Q: A proline sits in the middle of a long loop on the target, with two binder helices modelled against it. The target is the cupin domain-containing protein WbuC, a cupin fold metalloprotein from Bacteroidales, and the design is a 63-residue minibinder.

Target sequence: MMKLITEELLDSVTRQAKESPRLRMNYNFHTTMDAPIHRLLNALEPGTYLPPHRHTDKEETYLVLRGSLLVFFYDEEGNAIEKAHLNPVEGKYGLEIPPYTWHSIIALESGTAIFEIKKGPYQPLSPQDLASWAPVASDKEGVEAFMKRMLEL

Starting binder: QPVDPQQLIRFVEFNYPEEDQPEMVAQIRAAADAGEDLTEAFAENEPMKFLLRAFLEALARNQ

Backbone model:
């Protein structure tokens, strides 16, 4: 039986995202974390903070299914060096993130939902791949200032 | 090299279940605010000692 990605599925994941303290929620198509290919939906609400990070040995592909998303790439000092504004209504559907690339994302609209593809298996990120120039998520004032600054770029 | 409390907090916030994070982060902050070395502060605290081990193993795995 085919599994459809529909507005009803996205709305369900969005509802869970709105109820999450982090304001985001994923829905995995892979059944175990050791699967060789991870495919997932990620529902993101404005205000969610995904700390800037990188992956050492994998690309990530994002396809924006609805809503509006900013994606930033950074240098080693935390300066933004590339920016993409993704919105499928405007024909801007997604991007590829290379390995070893510092990146973060910002949801601009309620109901933003993306489809992510990346290599498995899952492993915890090394401390060296968590950006030390970015605020920890529990630093609410730091996160607010960081996201405001990025929104003004 | 002493463990950087901020980097340990990032590691917890990225890699651990959301429901476990508040208590773990609070303990790291309390030790850091007291000026303690985290290895010494958590020496008799098995869950936090296990966290430190996982952190150091993840750091060493990066080749």
């Amino acid at each position: 039986m085919m599994k459809l990605i529909t507005e009803e599925l996205l709305d369900s994941v969005t509802r869970q995202a709105k109820e999450s303290p982090r304001l985001r929620m994923n829905y995995n198509f892979h059944t175990t974390m050791d699967a060789p290919i991870h495919r997932l939906l990620n529902a993101l609400e404005p205000g969610t903070y995904l700390p800037p990070h990188r992956h050492t040995d994998k690309e990530e592909t994002y396809l924006v299914l609805r809503g509006s998303l900013l994606v930033f790439f950074y240098d080693e000092e935390g300066n933004a060096i590339e920016k993409a504004h993704l919105n499928p209504v405007e024909g801007k559907y997604g991007l590829e993130i290379p390995p070893y690339t510092w990146h973060s994302i910002i949801a601009l609209e309620s109901g933003t939902a993306i489809f992510e593809i990346k290599k498995g298996p899952y492993q915890p990120l090394s401390p060296q791949d968590l950006a030390s120039w970015a605020p920890v998520a529990s630093d609410k004032e730091g996160v607010e200032a960081f996201m405001k600054r990025m929104l003004e770029l | 090299q002493p463990v950087d409390p901020q980097q340990l907090i990032r590691f917890v916030e990225f890699n651990y279940p959301e429901e476990d994070q508040p208590e773990m982060v609070a303990q790291i902050r309390a030790a850091a605010d007291a000026g303690e070395d985290l290895t010494e502060a958590f020496a008799e605290n098995e869950p936090m000692k296990f966290l430190l081990r996982a952190f150091l193993e993840a750091l060493a795995r990066n080749q």

How do they fit together?

A: The structures are computed, and every effect on binding is a judgment drawn from a predicted interface, not a measurement. That proline is target P127. Binder helix 1 lies along the target's loop from P124 to S138, helix 4 meets it around P127 and Q128, and a binder loop reaches target R22. Each mutant is built on the best design so far, called the template.

Q: Binder F50, in helix 4, has no steady contact with the target. Is the design a worse binder after F50Q?

A: No, it is predicted to bind better, and F50Q joins the template. Q50 makes no steady contact either, though binder R61 now rests against target Q123. Any benefit appears to be indirect.

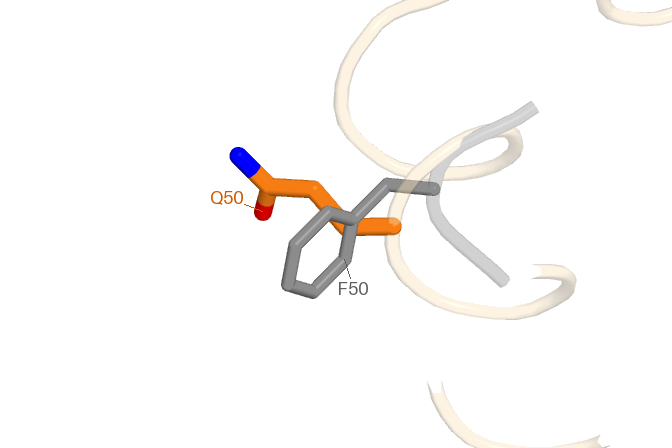
F50Q, with no target residue near enough to draw; close-ups show the old side chain in gray, the new in orange and target residues in blue. Only one of the repeated predictions is pictured each time, with dashes for its possible hydrogen bonds; the description keeps to bonds found in a majority of the models.

Q: Binder R10 hydrogen-bonds to the target backbone at A131, S132 and A134, F14 sits against target P51, H53, L125 and L130, and E18 forms a salt bridge with target R22. Does R10E/F14L/E18D improve, impair or maintain binding?

A: It likely impairs it severely. No reliable bound arrangement emerges. Reversing a charge and shrinking two side chains could each contribute, and their effects can't be separated.

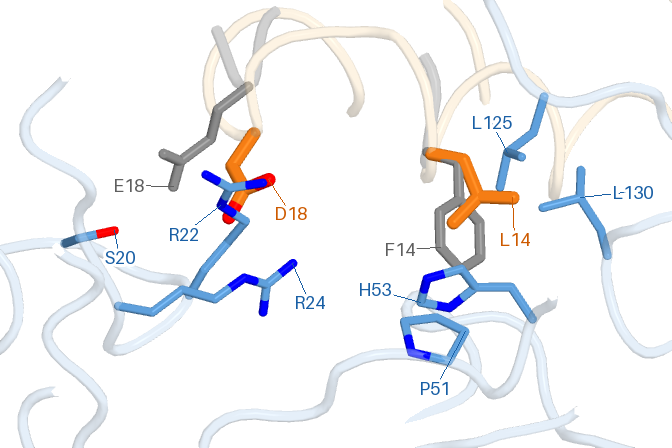
F14L and E18D overlaid on the template's pose, near target R22, H53, L125 and L130.

Q: Besides its salt bridge, binder E18 touches target S20 and P21, while L59 in helix 4 leans on target P127 and Q128. What's E18Q/L59I likely to do to binding?

A: Likely nothing, so the template stays. Q18 trades the salt bridge for a hydrogen bond to the backbone of target R22, and I59 keeps both of leucine's partners. The charge at binder position 18 seems dispensable.

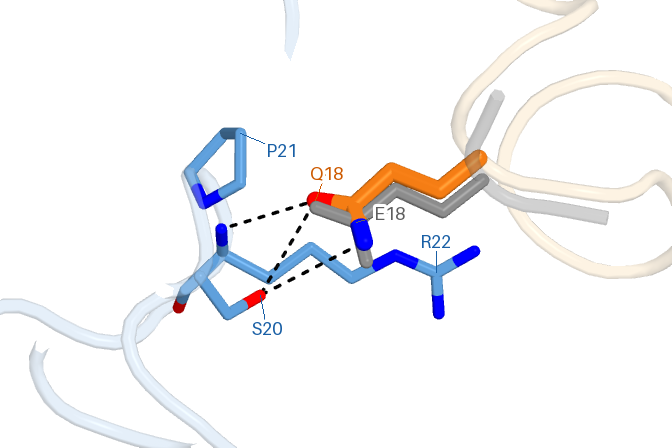
E18Q beside target S20, P21 and R22.

Q: F11, in binder helix 1, lies against target P124 and P127. Is binding worse after F11L?

A: Yes, it is predicted to be far worse, and the binder can't be placed with confidence. Aromatic faces stack well on proline rings, and a branched leucine probably can't reproduce that fit.

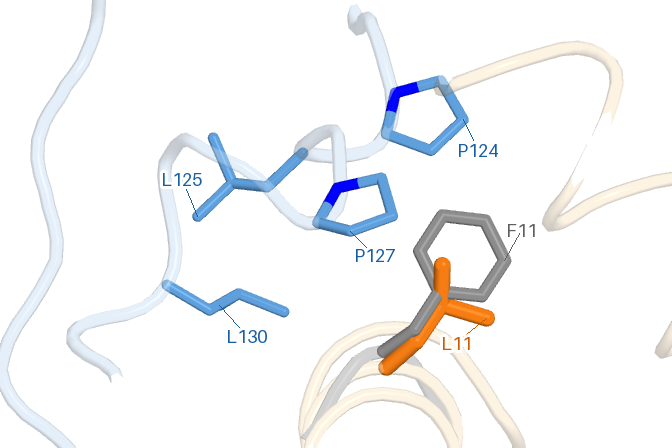
F11L with target P124, L125, P127 and L130.

Q: Binder E13, also in helix 1, touches target V136 and hydrogen-bonds to the backbone of A137 and S138 and to the S138 hydroxyl. Estimate whether E13I improves, impairs or maintains binding.

A: It likely impairs it greatly, leaving no dependable pose. Isoleucine's side chain can't accept hydrogen bonds, so an anchor on this loop is presumably lost.

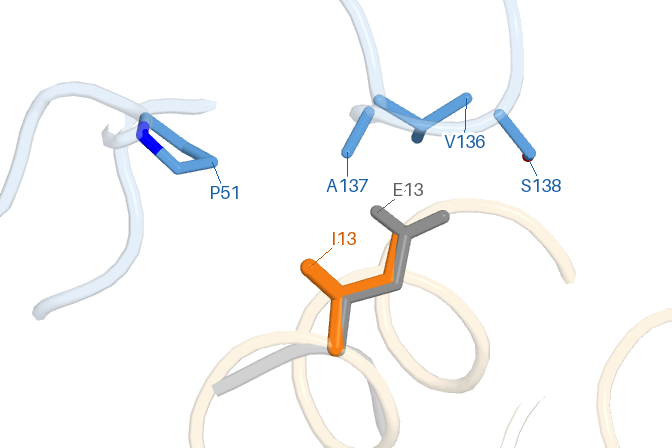
E13I overlaid on the template's pose, near target V136, A137 and S138.

Q: What's E13K likely to do, with a long polar side chain still facing target A137 and S138?

A: Likely diminish binding sharply. The placement is again uncertain. Lysine donates hydrogen bonds where the target's backbone amides probably need an acceptor.

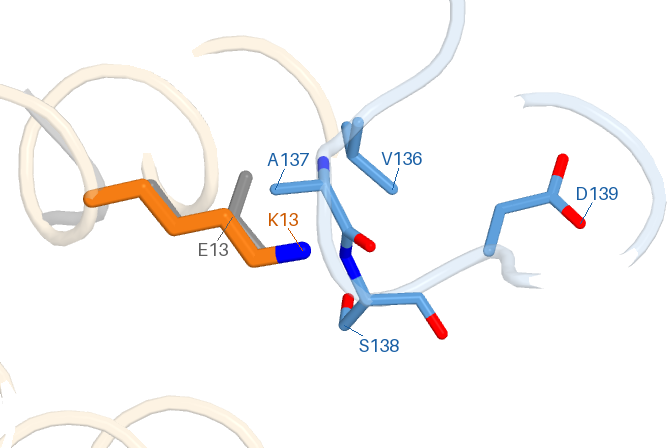
E13K overlaid on the template's pose, beside target V136 through D139.

Q: Binder F14 occupies the patch around target H53 and L125, and L59 covers target P127 and Q128. Does F14L/L59M bind worse than the template?

A: Yes, much worse in the prediction, with no convincing pose. Since position 59 tolerates isoleucine, the missing aromatic ring is the stronger suspect, though this pair doesn't isolate it.

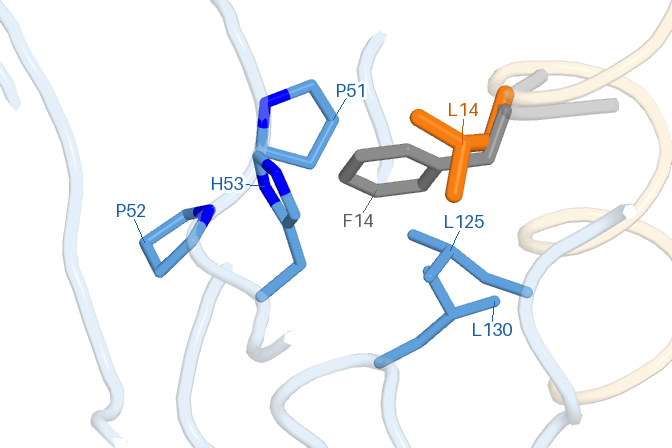
F14L among target P51, H53, L125 and L130.

Q: Binder I9 touches target V136 from helix 1. Does I9F/F14V/E18R, which also alters the partners of target H53 and R22, improve, impair or maintain binding?

A: It likely impairs it badly, and no trustworthy complex forms. V14 may underfill its patch, F9 may crowd the loop, and R18 may repel target R22. Any of these could be responsible.

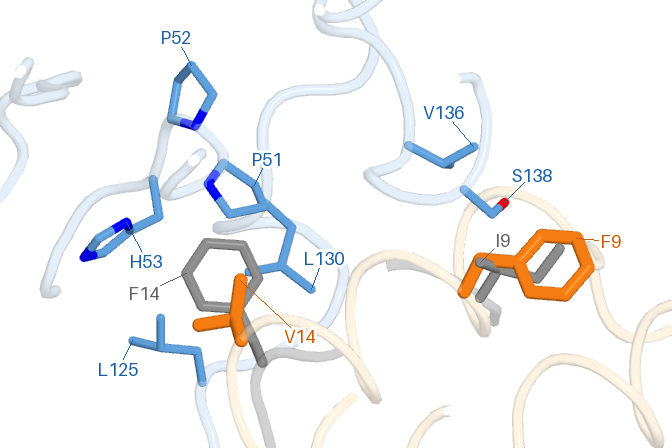
F14V and I9F with target P51, H53, L125, L130 and V136.

Q: At the end of helix 1, binder N15 hydrogen-bonds to target Y122 and the L125 backbone. E13 holds target A137 and S138, and F14 meets target H53. What's E13M/F14H/N15D likely to do?

A: Likely weaken binding a great deal, with the pose unresolved. Losing the E13 carboxylate may be enough, so little follows about H14 or D15 individually.

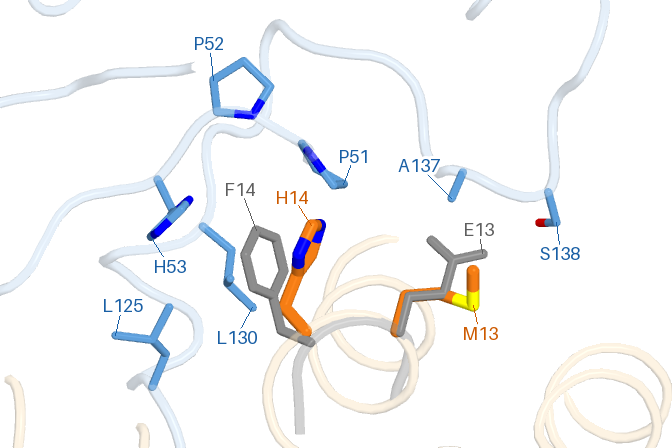
F14H and E13M overlaid on the template's pose, near target H53, L125, A137 and S138.

Q: Binder R61, in helix 4, rests on target Q123 and hydrogen-bonds to the P124 backbone. Is R61S a worse binder?

A: No, it is expected to bind about the same, and it isn't kept. S61 has no steady partner, while binder N62 gains contact with target S126. The arginine's contacts apparently add little.

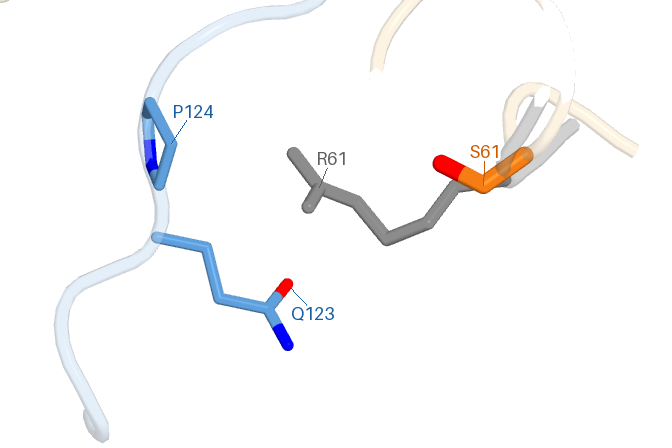
R61S beside target Q123 and P124.

Q: Along with its three backbone hydrogen bonds, R10 in binder helix 1 lies across target L130, S132 and V136. Estimate the effect of R10N on binding.

A: It likely impairs it heavily, and the binder finds no reliable position. Asparagine is polar, but probably too short to reach the several carbonyls that arginine spans.

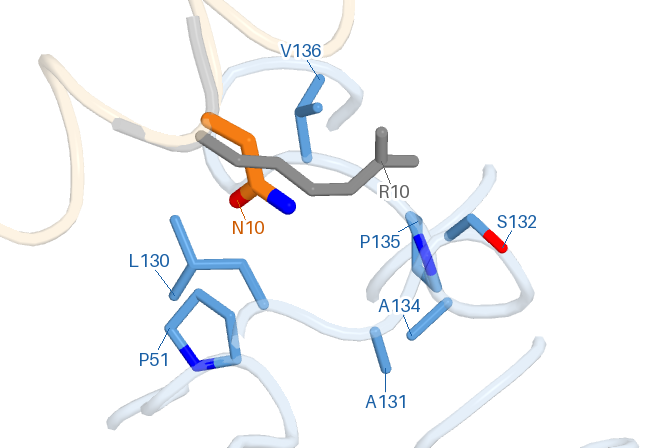
R10N with target L130, A131, S132, A134 and V136.

Q: Binder D20 sits in a loop with no steady target contact, and L59 meets target P127 and Q128. What's D20L/L59K likely to do?

A: Likely nothing, and the template is unchanged. L20 makes no steady contact, while K59 still lies on target P127, plausibly through its hydrocarbon stem. Binder Q7 loses its hydrogen bonds to the target backbone without evident net cost.

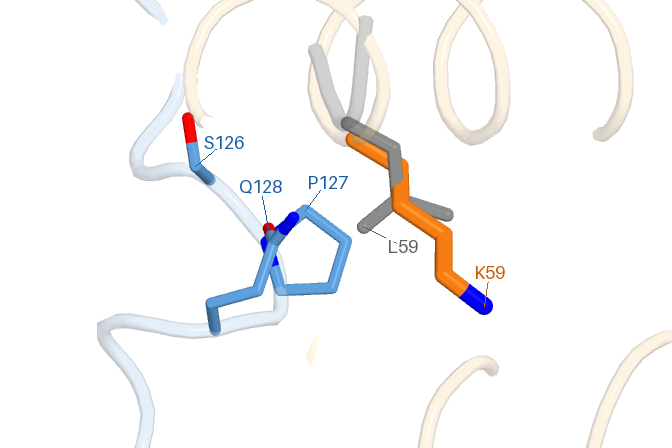
L59K beside target S126, P127 and Q128.

Q: Binder I9 has just one partner, target V136. Is binding worse after I9W?

A: Yes, it is computed to be far worse, with no credible pose. Tryptophan is hydrophobic too, so its bulk is the likelier problem this close to the target loop.

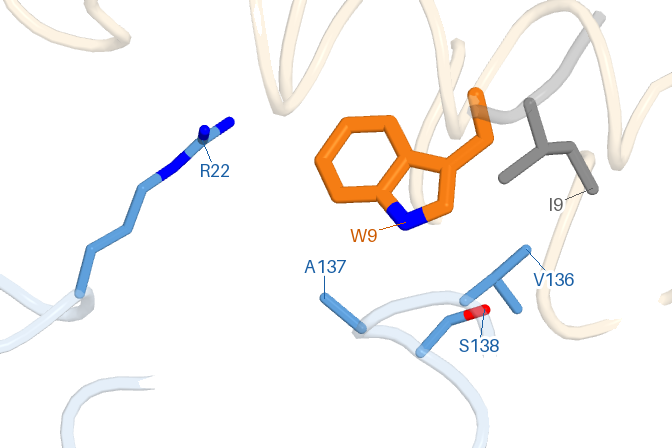
I9W with target R22, V136, A137 and S138.

Q: Binder V25, in helix 2, grazes target S138, to which E13 hydrogen-bonds. Does E13L/V25S improve, impair or maintain binding?

A: It likely impairs it strongly. The complex is poorly defined, as with the other replacements of E13. The lost carboxylate could explain this, leaving the effect of V25S unknown.

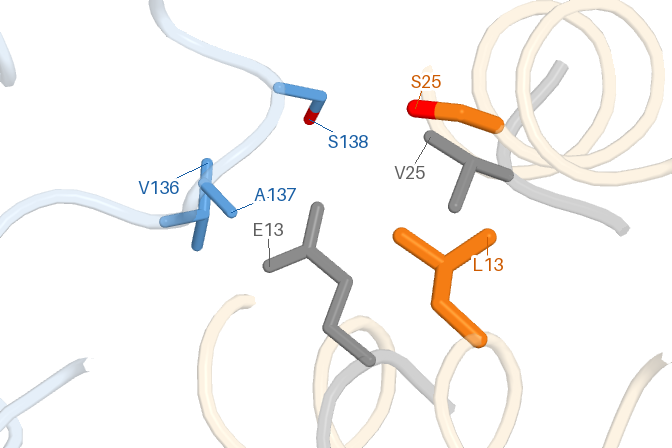
E13L and V25S overlaid on the template's pose, near target V136, A137 and S138.

Q: What's R10W likely to do, putting another large side chain where arginine grips the target backbone at A131, S132 and A134?

A: Likely diminish binding greatly, with no settled pose. Size alone seems insufficient, since the rigid indole has no charge and only one hydrogen-bond donor.

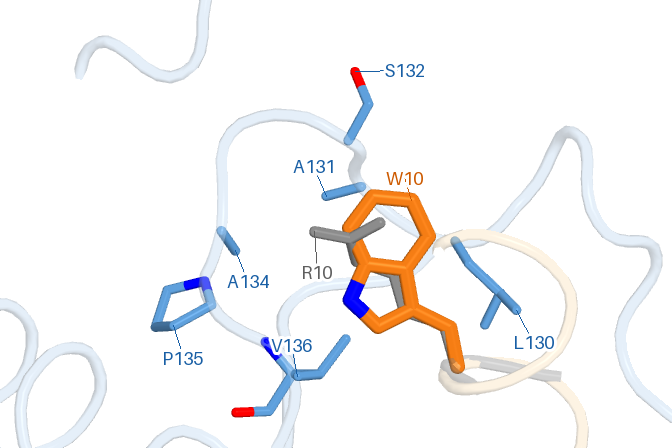
R10W with target L130, A131, S132, A134 and V136.

Q: Binder P5, early in helix 1, has no steady target partner, while L59 touches target P127 and Q128. Is P5A/L59Y worse than the template?

A: No, it is predicted to bind better, and both mutations carry forward. Y59 keeps those contacts and adds a backbone hydrogen bond with target Q128, and binder N62 settles against target S126. That bond also appears with I59 and K59, so it hardly explains the gain. The ring may suit target P127, or A5, still out of contact, may help its helix.

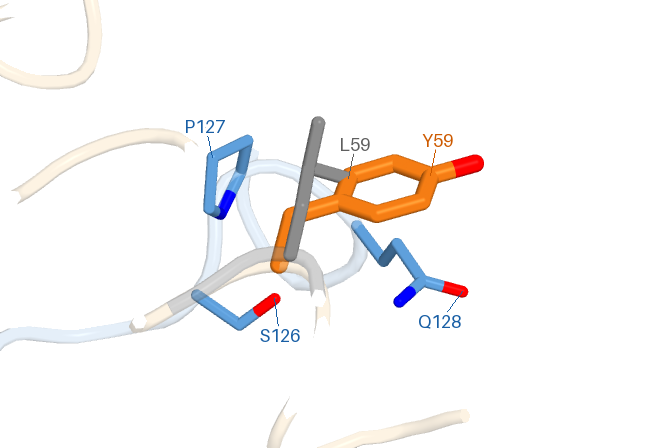
L59Y beside target S126, P127 and Q128.

Q: In this template, binder R10 keeps its three backbone partners, and E18 touches target R22 and bonds to its backbone. Estimate the effect of R10Q/E18Q.

A: It likely impairs binding severely. Q10 still touches target L130 and V136 but hydrogen-bonds only to A131, and binder Q7 loses its bonds to the target backbone. Q18 retains target R22 and is tolerated in E18Q/L59I, which points toward R10Q as the cause.

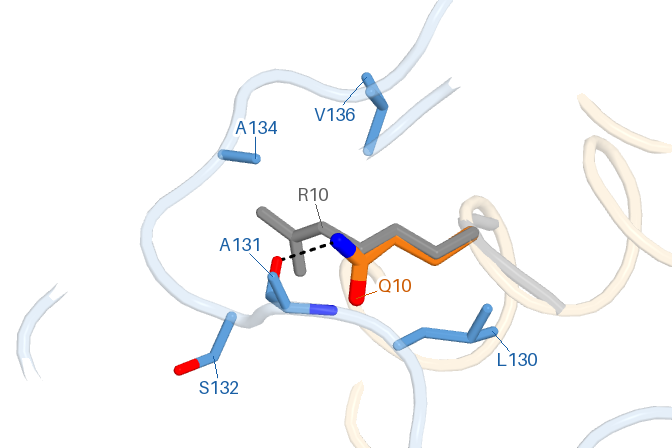
R10Q with target L130, A131, S132, A134 and V136.

Q: Binder Q6 in helix 1 only brushes target V136, and neither loop residue D20 nor L52 in helix 4 has a steady target contact. What's Q6M/D20L/L52I likely to do?

A: Likely enhance binding greatly, and this becomes the template. M6 packs against target V136, while L20 and I52 stay off the interface. Binder R10, Y16 and P17 gain contacts with target A131, P124 and R22 respectively, although Q7's hydrogen bonds and R10's bond to target S132 disappear. Better hydrophobic cover for V136 is a plausible reason, but no single mutation can take the credit.

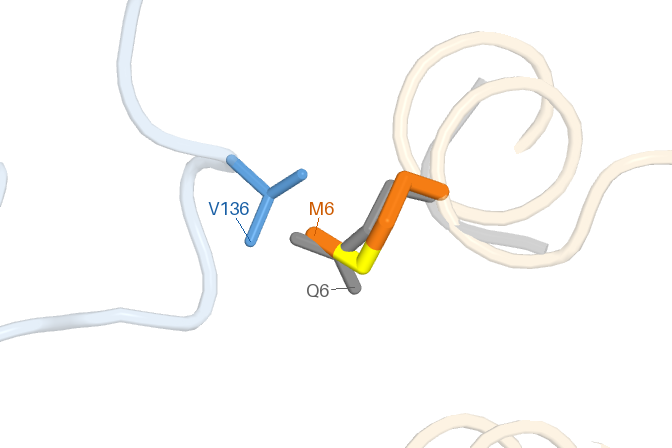
Q6M beside target V136.

Q: Binder R29, in helix 2, makes only glancing contact with target V136. Is binding worse after R29D?

A: Yes, it is predicted to be far worse. D29 has no steady contact, and packing is lost between binder R10, E13 and Y16 and target A131, S138 and P124 respectively. R29's own contact is too slight to explain this. A new negative charge may unsettle the nearby binder E13.

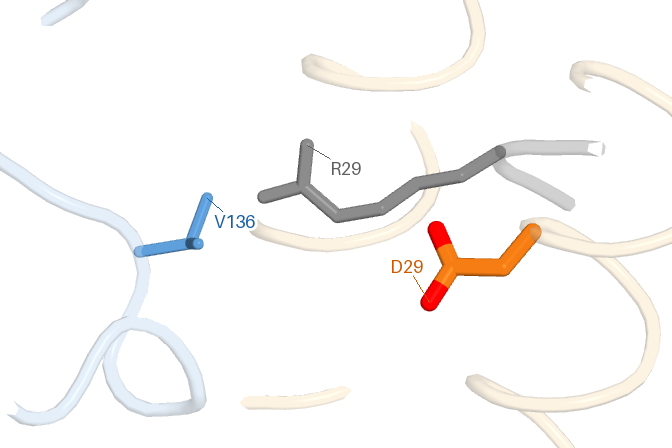
R29D with target V136.

Q: Which design comes out best overall?

A: The one carrying P5A/Q6M/D20L/F50Q/L52I/L59Y. Its interface is modelled with confidence, and it is predicted to bind far better than the start.

Final binder: QPVDAMQLIRFVEFNYPEELQPEMVAQIRAAADAGEDLTEAFAENEPMKQLIRAFLEAYARNQ

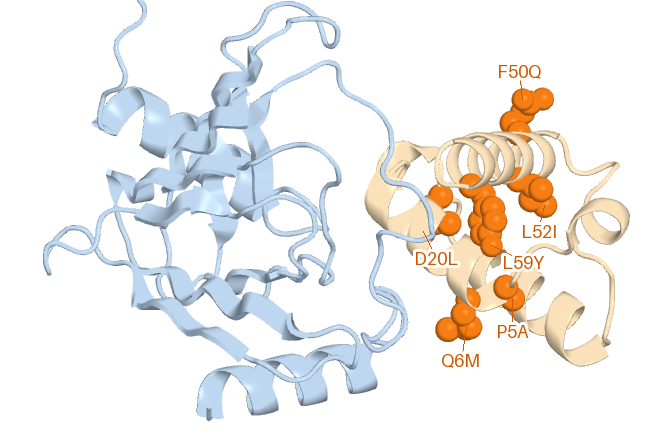
The final complex, with the target in pale blue, the binder in pale orange and side chains that differ from the start as orange spheres.

Q: What does this target want from a binder?

A: The predictions favor a helix that hydrogen-bonds to the target's loop backbone and covers its nonpolar side chains. That means arginine at binder position 10 for the carbonyls of target A131 and A134, and glutamate at 13 for target A137 and S138. They favor phenylalanine at 11 against target P124 and P127, and probably at 14 against target P51, H53, L125 and L130, although F14 is never changed alone.

Around that core, the best design places M6 and a compact I9 on target V136, and Y59 on target P127, with M6 and Y59 supported only in combination with other mutations. Binder positions 18, 59 and 61 allow some variation, and changes off the interface, such as F50Q, can help. The predictions argue against replacing binder R10 or E13, shrinking F11 or F14, adding a bulky ring at 9, or putting aspartate at 29.